Designing a nanobody against a bacterial YopX family protein

The target is a bacterial YopX family protein: MREIKFRGKRLDNGEWAIGLLVKMWGAWHILDWDDENTAYPVDPDTIGQYTGLKDKYGKEIREGDIIRYKEFYFVVEYKSCMAGFVASFVKDKNAYWDLNRKWVITHSVRIIGNIHDNKHLLK

The starting nanobody, numbered sequentially along its chain, is: DVQLQESGGGSVQAGGSLTLSCTASGLTSSNYDMGWYRQAPGKERELIATILSQGPAFYKDSVQGRFIITRDNTGDNTKSTVTLQMNRLKPEDTAVYYCNTENLDTGEETWGQGTRVTVSS

Here is the predicted structure of the unmutated complex.
């Protein structure tokens, strides 16, 4: 079974929580991956799913990550019309490519930040 | 063996246009990315445009909006031709331009011999 997990910024301190996405009492929470008794309310604009792929250093690639291939930067996005994750070129959002294991490995893709913490990489 | 044949270089005045062409032959599948690099005198070779085997093209900031890379493959996937349309050329575009292929299954790269582009002011 593939890992279905999410991140989100905690409303109480701004730190990232990782785990299961649960809607409780009208608000989104992350149930902690390692502690079944702990759920954090999170900022819904920061919620990002684990894609199931890891970069060249073994770091989990998540929706909202900024990844690098050669001199090019891409945002990892979910495209509902394609039911899948894509890498969208920062300089042209219409230039995107299906995010897949073969592409990530052969192109030595590396995570360099994310759109919530590293907006300066989007310029 | 993959072999690259480049053409289309030459001299042009600033503001002009040139089209470079590169035909890769001896391909064993459709799984090759292709791109263009350039090397100005006294500088390191730099990637300026790439086009993925089944995806979009990406450009370095210095050429974005001025250069257009396109690709045409034969139906049996043994040859691929990439074209670099270079518009609104500037003297700083003066360089030797190299075609490059990368085999996605092996990571192996093949380089063209280079074609000179000179842009006079």
């Amino acid at each position: 079974m593939r890992e279905i997990k999410f991140r989100g910024k905690r409303l109480d301190n701004g730190e990232w929580a990782i785990g299961l996405l649960v809607k409780m009492w009208g608000a989104w929470h992350i149930l902690d991956w390692d502690d079944e008794n702990t759920a954090y309310p999170v900022d819904p604009d920061t919620i990002g799913q684990y894609t199931g792929l890891k970069d060249k250093y073994g770091k989990e690639i998540r929706e909202g990550d900024i990844i690098r291939y050669k001199e090019f930067y891409f945002v990892v996005e979910y495209k509902s019309c394609m039911a899948g994750f894509v890498a969208s070129f920062v300089k042209d959002k219409n230039a995107y490519w299906d995010l897949n294991r073969k592409w990530v490995i052969t192109h030595s893709v590396r995570i360099i930040g994310n759109i919530h913490d590293n907006k300066h990489l989007l310029k | 063996d993959v072999q690259l044949q480049e053409s289309g270089g030459g001299s042009v005045q600033a503001g002009g246009s040139l089209t470079l062409s590169c035909t890769a032959s001896g391909l064993t599948s459709s799984n090759y990315d292709m791109g263009w690099y350039r090397q100005a005198p006294g500088k390191e070779r730099e990637l300026i445009a790439t086009i993925l085997s089944q995806g979009p093209a990406f450009y370095k900031d210095s050429v974005q909006g001025r250069f257009i890379i396109t690709r045409d493959n034969t139906g049996d996937n043994t040859k691929s031709t990439v074209t670099l349309q270079m518009n609104r050329l500037k003297p700083e575009d003066t360089a030797v331009y190299y075609c490059n292929t990368e085999n996605l299954d092996t990571g192996e790269e093949t380089w063209g011999q280079g074609t000179r582009v000179t842009v006079s002011s």

Every structure and change in binding here is a computational prediction rather than a measurement.

1. Does a candidate that changes the nanobody's serine 30 to aspartate, leucine 52 to alanine and glutamine 54 to aspartate retain less affinity than its parent, the starting design? Yes, it is predicted to retain less. In the parent, Leu52 of CDR2 rests against the target's Trp97 and Trp103, while Ser30 and Gln54 make no lasting contact. Alanine may be too short to cover those rings, but the candidate cannot be placed reliably, and the new charges could also matter.

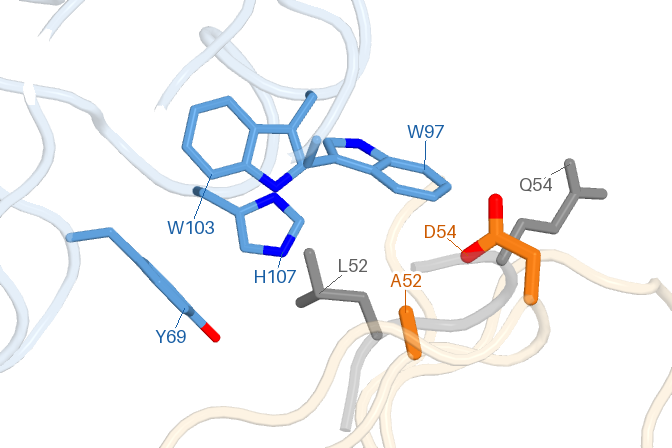
Leucine 52 to alanine and glutamine 54 to aspartate, overlaid on the parent's pose near target Trp97 and Trp103, with old side chains gray, new ones orange and target residues blue. Here and below, any dashes link polar atoms that lie close in one sampled model; the text goes by what most predictions agree on, which may be fewer bonds.

2. How is the bound state affected by glutamine 54 to glutamate, alanine 57 to tryptophan, tyrosine 59 to isoleucine and aspartate 105 to glutamate? It is predicted to be destabilised, so the parent stays. The parent's Asp105 forms a salt bridge with target Lys102, while Ala57 and Tyr59 only graze the target. A longer acid or a bulky tryptophan might fit poorly, but no dependable structure emerges to tell us.

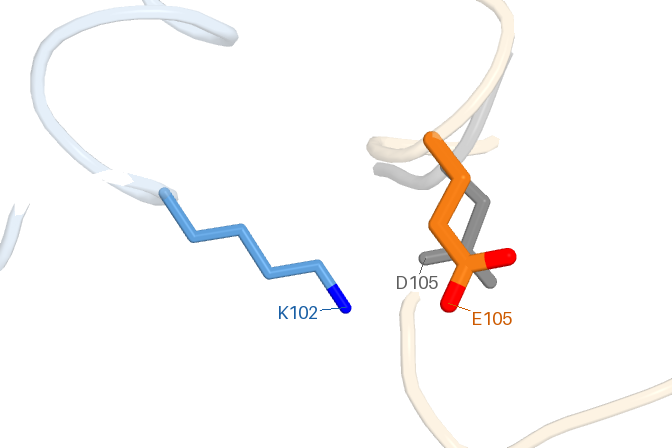
Aspartate 105 to glutamate, overlaid on the parent's pose beside target Lys102.

3. Would you keep or drop a candidate carrying only leucine 52 to lysine? Drop it; predicted binding suffers. Where the lysine settles is uncertain, but it replaces a nonpolar side chain lying against target Trp97 and Trp103. Burying a charge means stripping away its water, a cost this aromatic patch probably does not repay.

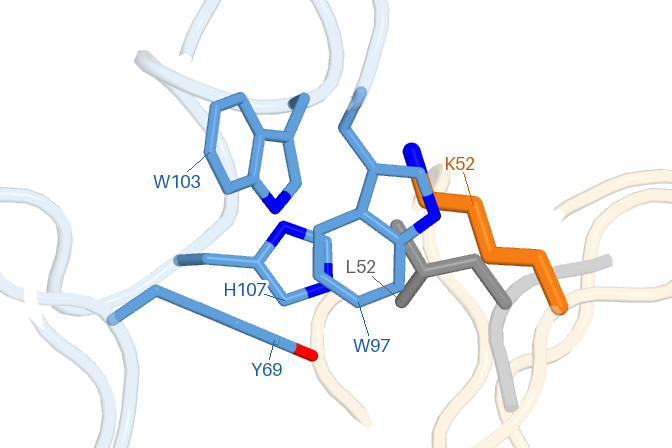
Leucine 52 to lysine near target Tyr69, Trp97, Trp103 and His107.

4. Is the interaction likely to be reinforced by leucine 52 to methionine, proline 56 to asparagine and glycine 107 to aspartate? No, it is predicted to be undermined, and the candidate is set aside. Two packing residues change together: Leu52, and Pro56, which lies along target Ala95, Tyr96 and Trp97. Gly107 has no regular partner. More flexible side chains might loosen the fit, but the new contacts are unresolved and no single mutation can be blamed.

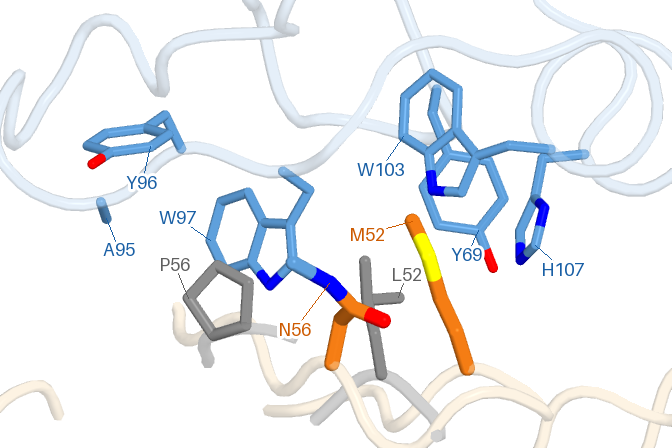
Leucine 52 to methionine and proline 56 to asparagine near target Ala95, Tyr96, Trp97 and Trp103.

5. Suppose someone changes tyrosine 59 to arginine: is that an upgrade for binding? No, it is a predicted downgrade, and the parent stands. Tyr59, in CDR2, only brushes target Phe72 and Phe89, and the arginine candidate has no clear placement. Such light contacts do not explain the loss.

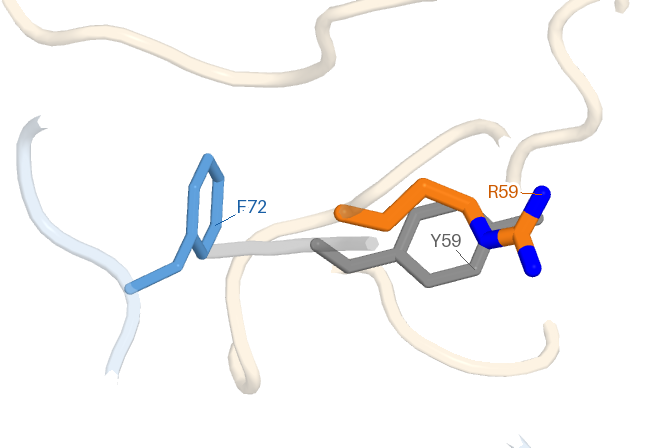
Tyrosine 59 to arginine near target Phe72.

6. Does the nanobody retain less affinity after changing aspartate 33 to glutamate, glutamine 54 to leucine and glutamate 102 to lysine? Yes, its computed affinity falls below the parent's. Asp33 in CDR1 hydrogen-bonds to target His107, and Glu102 in CDR3 forms a salt bridge with target Lys70. The new arrangement is uncertain, but reversing the charge at 102 plausibly turns attraction into repulsion. The other mutations may contribute too.

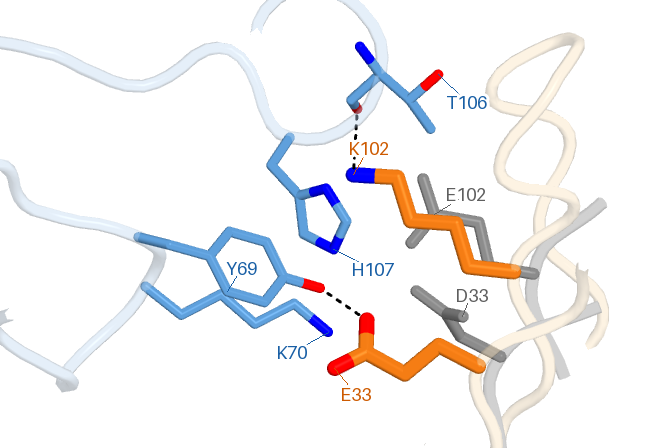
Aspartate 33 to glutamate and glutamate 102 to lysine near target Lys70 and His107.

7. How would you characterise the impact of asparagine 31 to phenylalanine, aspartate 33 to tyrosine and glutamate 102 to lysine? The modelled bound state is destabilised, so none is kept. Asn31 scarcely reaches target Lys102, but the two acids that pair with target His107 and Lys70 are both removed. Their loss is a reasonable suspect, though there is no trustworthy pose to confirm it.

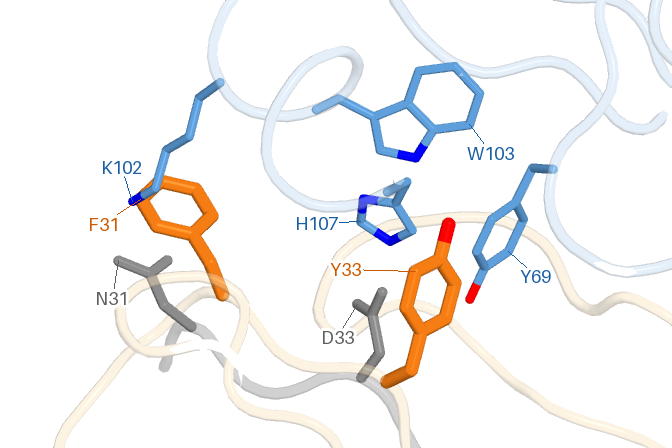
Asparagine 31 to phenylalanine and aspartate 33 to tyrosine, overlaid on the parent's pose near target Lys102 and His107.

8. Would you keep the combination of proline 56 to asparagine, phenylalanine 58 to leucine, tyrosine 59 to leucine and glutamate 102 to glutamine? Drop it; binding is expected to suffer. The parent's Phe58, in CDR2, nestles among target Phe72, Phe74, Phe89 and Ala95. Leucine lacks its broad ring, and neutral Gln102 cannot form a salt bridge with target Lys70. Either could matter, but the candidate's contacts remain undetermined.

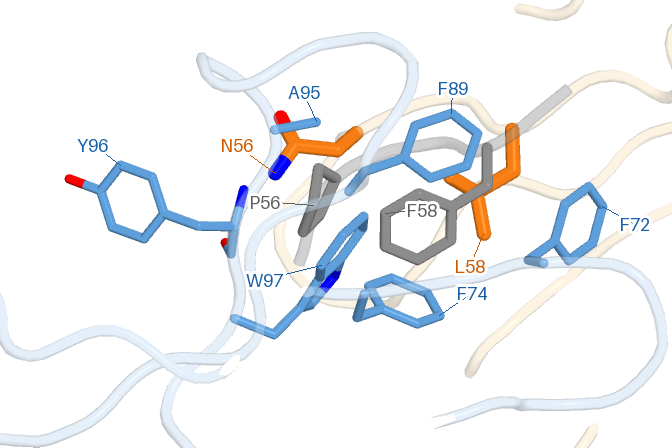
Phenylalanine 58 to leucine and proline 56 to asparagine near target Phe72, Phe74, Phe89 and Tyr96.

9. Is threonine 50 to phenylalanine likely to reinforce the interaction? Yes, the prediction is stronger binding, and this candidate becomes the parent. Thr50 in CDR2 touches only target Phe72, whereas Phe50 also reaches Tyr69 and Lys70, so wider nonpolar contact probably helps. The pose shifts as well. Asp33 trades its hydrogen bond to target His107 for a salt bridge with Arg101, Leu104 meets that same arginine, Lys60 settles against target Phe72, and Pro56 leaves target Trp97.

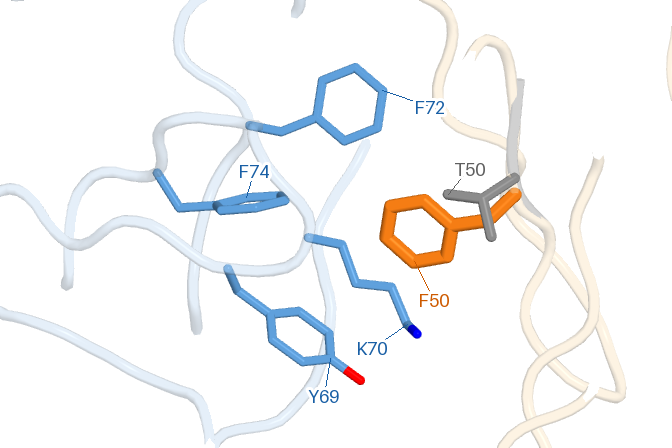
Threonine 50 to phenylalanine near target Tyr69, Lys70, Phe72 and Phe74.

10. Would changing phenylalanine 58 to aspartate be an upgrade? No, it is a large predicted downgrade, and the parent stays. Phe58 now contacts target Phe72, Phe74, Phe89, Ala95, Tyr96 and Trp97. With aspartate, no convincing complex emerges. Because this mutation comes alone, it is good evidence that a small, charged side chain is a poor match for this aromatic cluster.

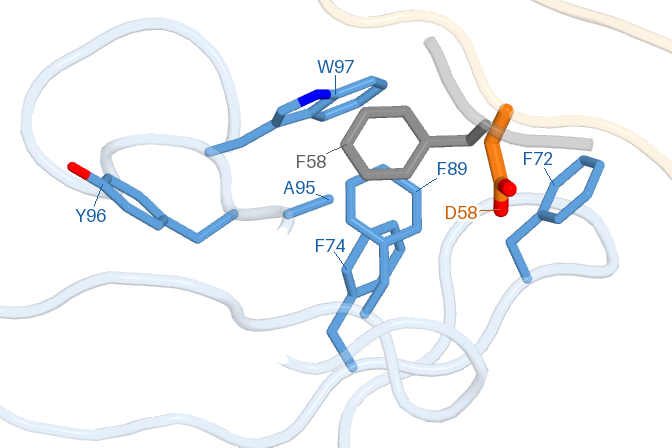
Phenylalanine 58 to aspartate among target Phe72, Phe74, Phe89, Tyr96 and Trp97.

11. Does a candidate with glutamine 54 to aspartate, proline 56 to asparagine and leucine 104 to proline retain less affinity than the parent? No, it is predicted to hold more, and all three mutations carry forward. Where Pro56 rests on target Ala95, Asn56 lies against Tyr96 and hydrogen-bonds to its backbone. Asp54, like the glutamine, has no steady partner. Pro104 only skims target Arg101, Trp103 and Val104, whereas leucine sits firmly against Arg101 and Val104. Elsewhere, Asp33 loses a hydrogen bond to target Tyr69, and Lys60 leaves target Phe72. The new backbone bond may help, but Asn56 also appears in two rejected candidates, so it cannot take sole credit.

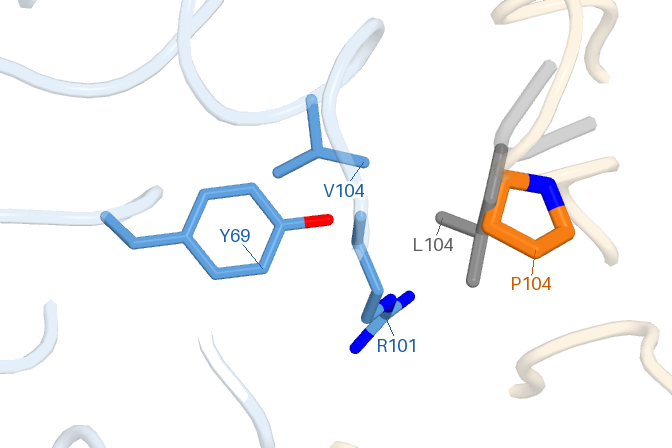
Leucine 104 to proline near target Tyr69, Arg101 and Val104.

12. What happens to the bound state with leucine 52 to proline, asparagine 103 to aspartate and aspartate 105 to glutamate? It is predicted to be strongly destabilised, so the parent remains. Leu52 leans on target Trp97, while Pro52 merely grazes Arg101. Position 103 still has no stable contact, and 105 still only brushes target Trp103. The lost packing may hurt in this pose, even though Tyr37 gains a hydrogen bond and Glu109 a salt bridge to target Lys70. The contacts hardly explain so large a fall.

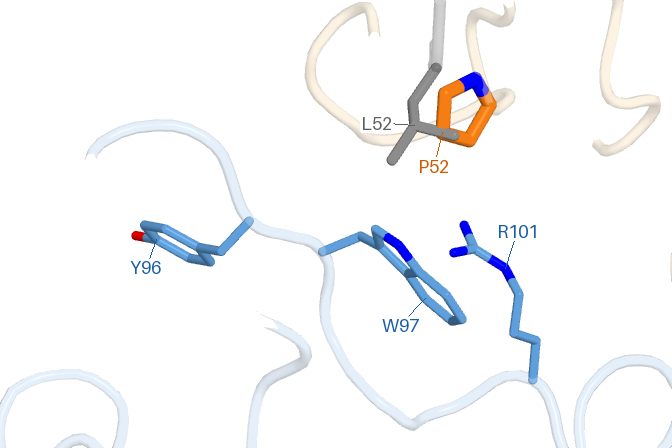
Leucine 52 to proline near target Tyr96, Trp97 and Arg101.

13. Would you keep or drop phenylalanine 50 to threonine, leucine 52 to proline, aspartate 105 to glutamate and glycine 107 to aspartate? Keep them; predicted binding improves, giving a new parent with a shifted pose. Thr50 retains the phenylalanine's contacts with target Tyr69, Lys70 and Phe72 and adds a hydrogen bond to Tyr69. Position 52 moves from target Trp97 to Tyr69 and His107. Positions 105 and 107 give up faint contact with target Trp103: Glu105 rests on target Ile105, and Asp107 forms salt bridges with target Lys56 and Arg110. Asp33 exchanges target Arg101 for Lys70 and Tyr69, while Asn56 lets go of target Tyr96. Pro52 and Glu105 also occur in the previous candidate, which suggests that their value depends on the pose and the accompanying mutations.

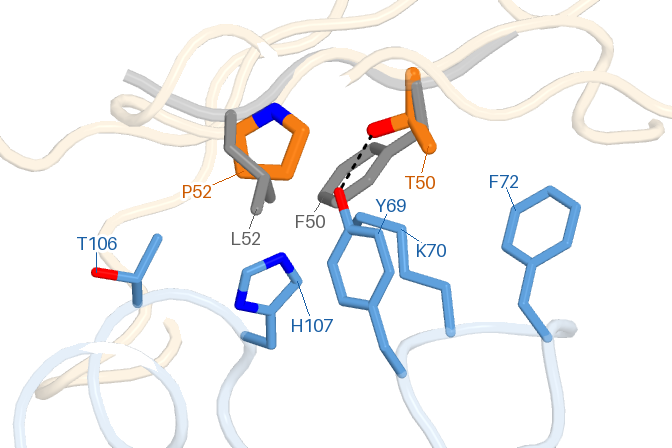
Phenylalanine 50 to threonine and leucine 52 to proline near target Tyr69, Lys70, Phe72 and His107, with the old binder overlaid on the new pose.

14. Is the interaction likely to be reinforced by proline 52 to aspartate, phenylalanine 58 to isoleucine, proline 104 to glutamine and glutamate 105 to phenylalanine? No, it is predicted to be severely undermined, and the candidate is dropped. All four parent residues engage the target: Pro52 at Tyr69 and His107, Phe58 in the aromatic cluster, Pro104 through backbone hydrogen bonds to Lys56 and Ser108, and Glu105 at Ile105. Their replacements cannot be located with confidence. Losing the ring at 58 fits the earlier setbacks, although it is not isolated here.

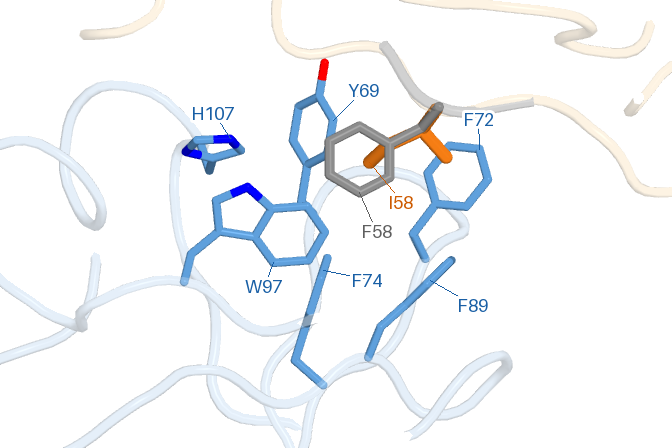
Phenylalanine 58 to isoleucine, overlaid on the parent's pose among target Tyr69, Phe72, Phe74, Phe89 and Trp97.

15. Suppose the only mutation is threonine 50 to lysine: is that an upgrade? No, it is a steep downgrade in modelled binding, so threonine stays. Thr50 hydrogen-bonds to target Tyr69 and fits against Lys70 and Phe72, while the lysine candidate finds no well-defined pose. Threonine and phenylalanine are both accommodated here, so the likely problem is a positive charge pressed between aromatic rings and the target's own lysine.

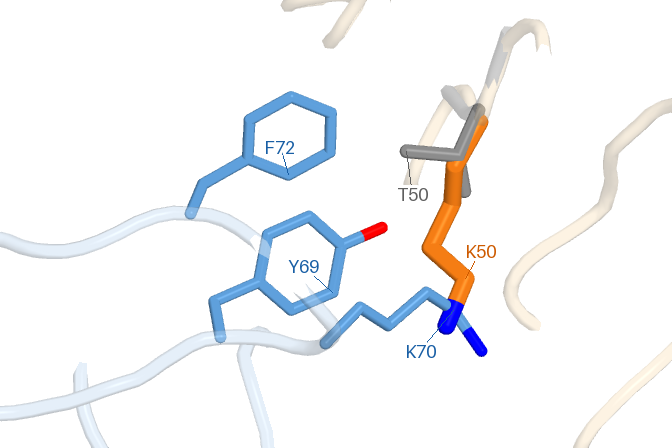
Threonine 50 to lysine, overlaid on the parent's pose near target Tyr69, Lys70 and Phe72.

The best design overall is candidate 13, which has a confidently modelled interface and is predicted to bind far better than the start. It carries Pro52, Asp54, Asn56, Pro104, Glu105 and Asp107, with position 50 back at threonine.

Its sequence is: DVQLQESGGGSVQAGGSLTLSCTASGLTSSNYDMGWYRQAPGKERELIATIPSDGNAFYKDSVQGRFIITRDNTGDNTKSTVTLQMNRLKPEDTAVYYCNTENPETDEETWGQGTRVTVSS

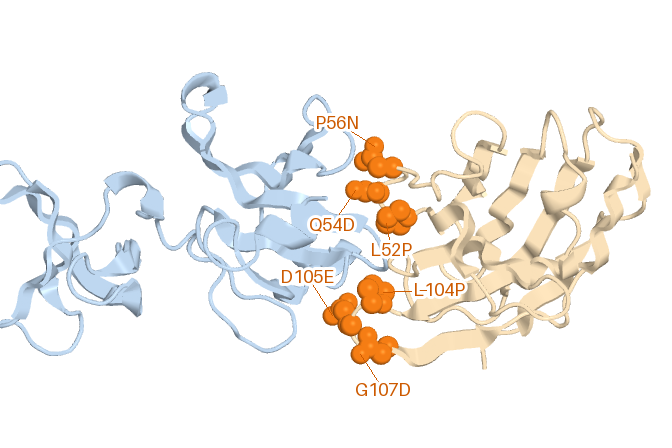
The whole final complex, with the target pale blue, the binder pale orange and side chains that differ from the start as orange spheres.

The predictions favor a binder that covers this target's aromatic cluster and offers acids to the positive charges around it. At the centre, the nanobody's Phe58 lays its ring against target Tyr69, Phe72, Phe74, Phe89 and Trp97. Uncharged residues extend that contact: Leu47 and Thr50 at target Lys70 and Phe72, Pro52 at target Tyr69 and His107, and Asn56 at target Trp97. Among the acids, Asp33 and Glu102 pair with target Lys70, Asp61 with target Lys91, and Asp107 with target Lys56 and Arg110, though none is tested alone. Backbone hydrogen bonds at the nanobody's Tyr59 and Pro104 add to these.

The clearest things to avoid are aspartate at 58, lysine at 50 or 52, and arginine at 59. Every candidate that gives up Phe58 or Glu102 also loses predicted affinity. At 50, 52 and 56, the favored side chain appears to depend on its neighbours and on the pose, so these positions are best judged in combination.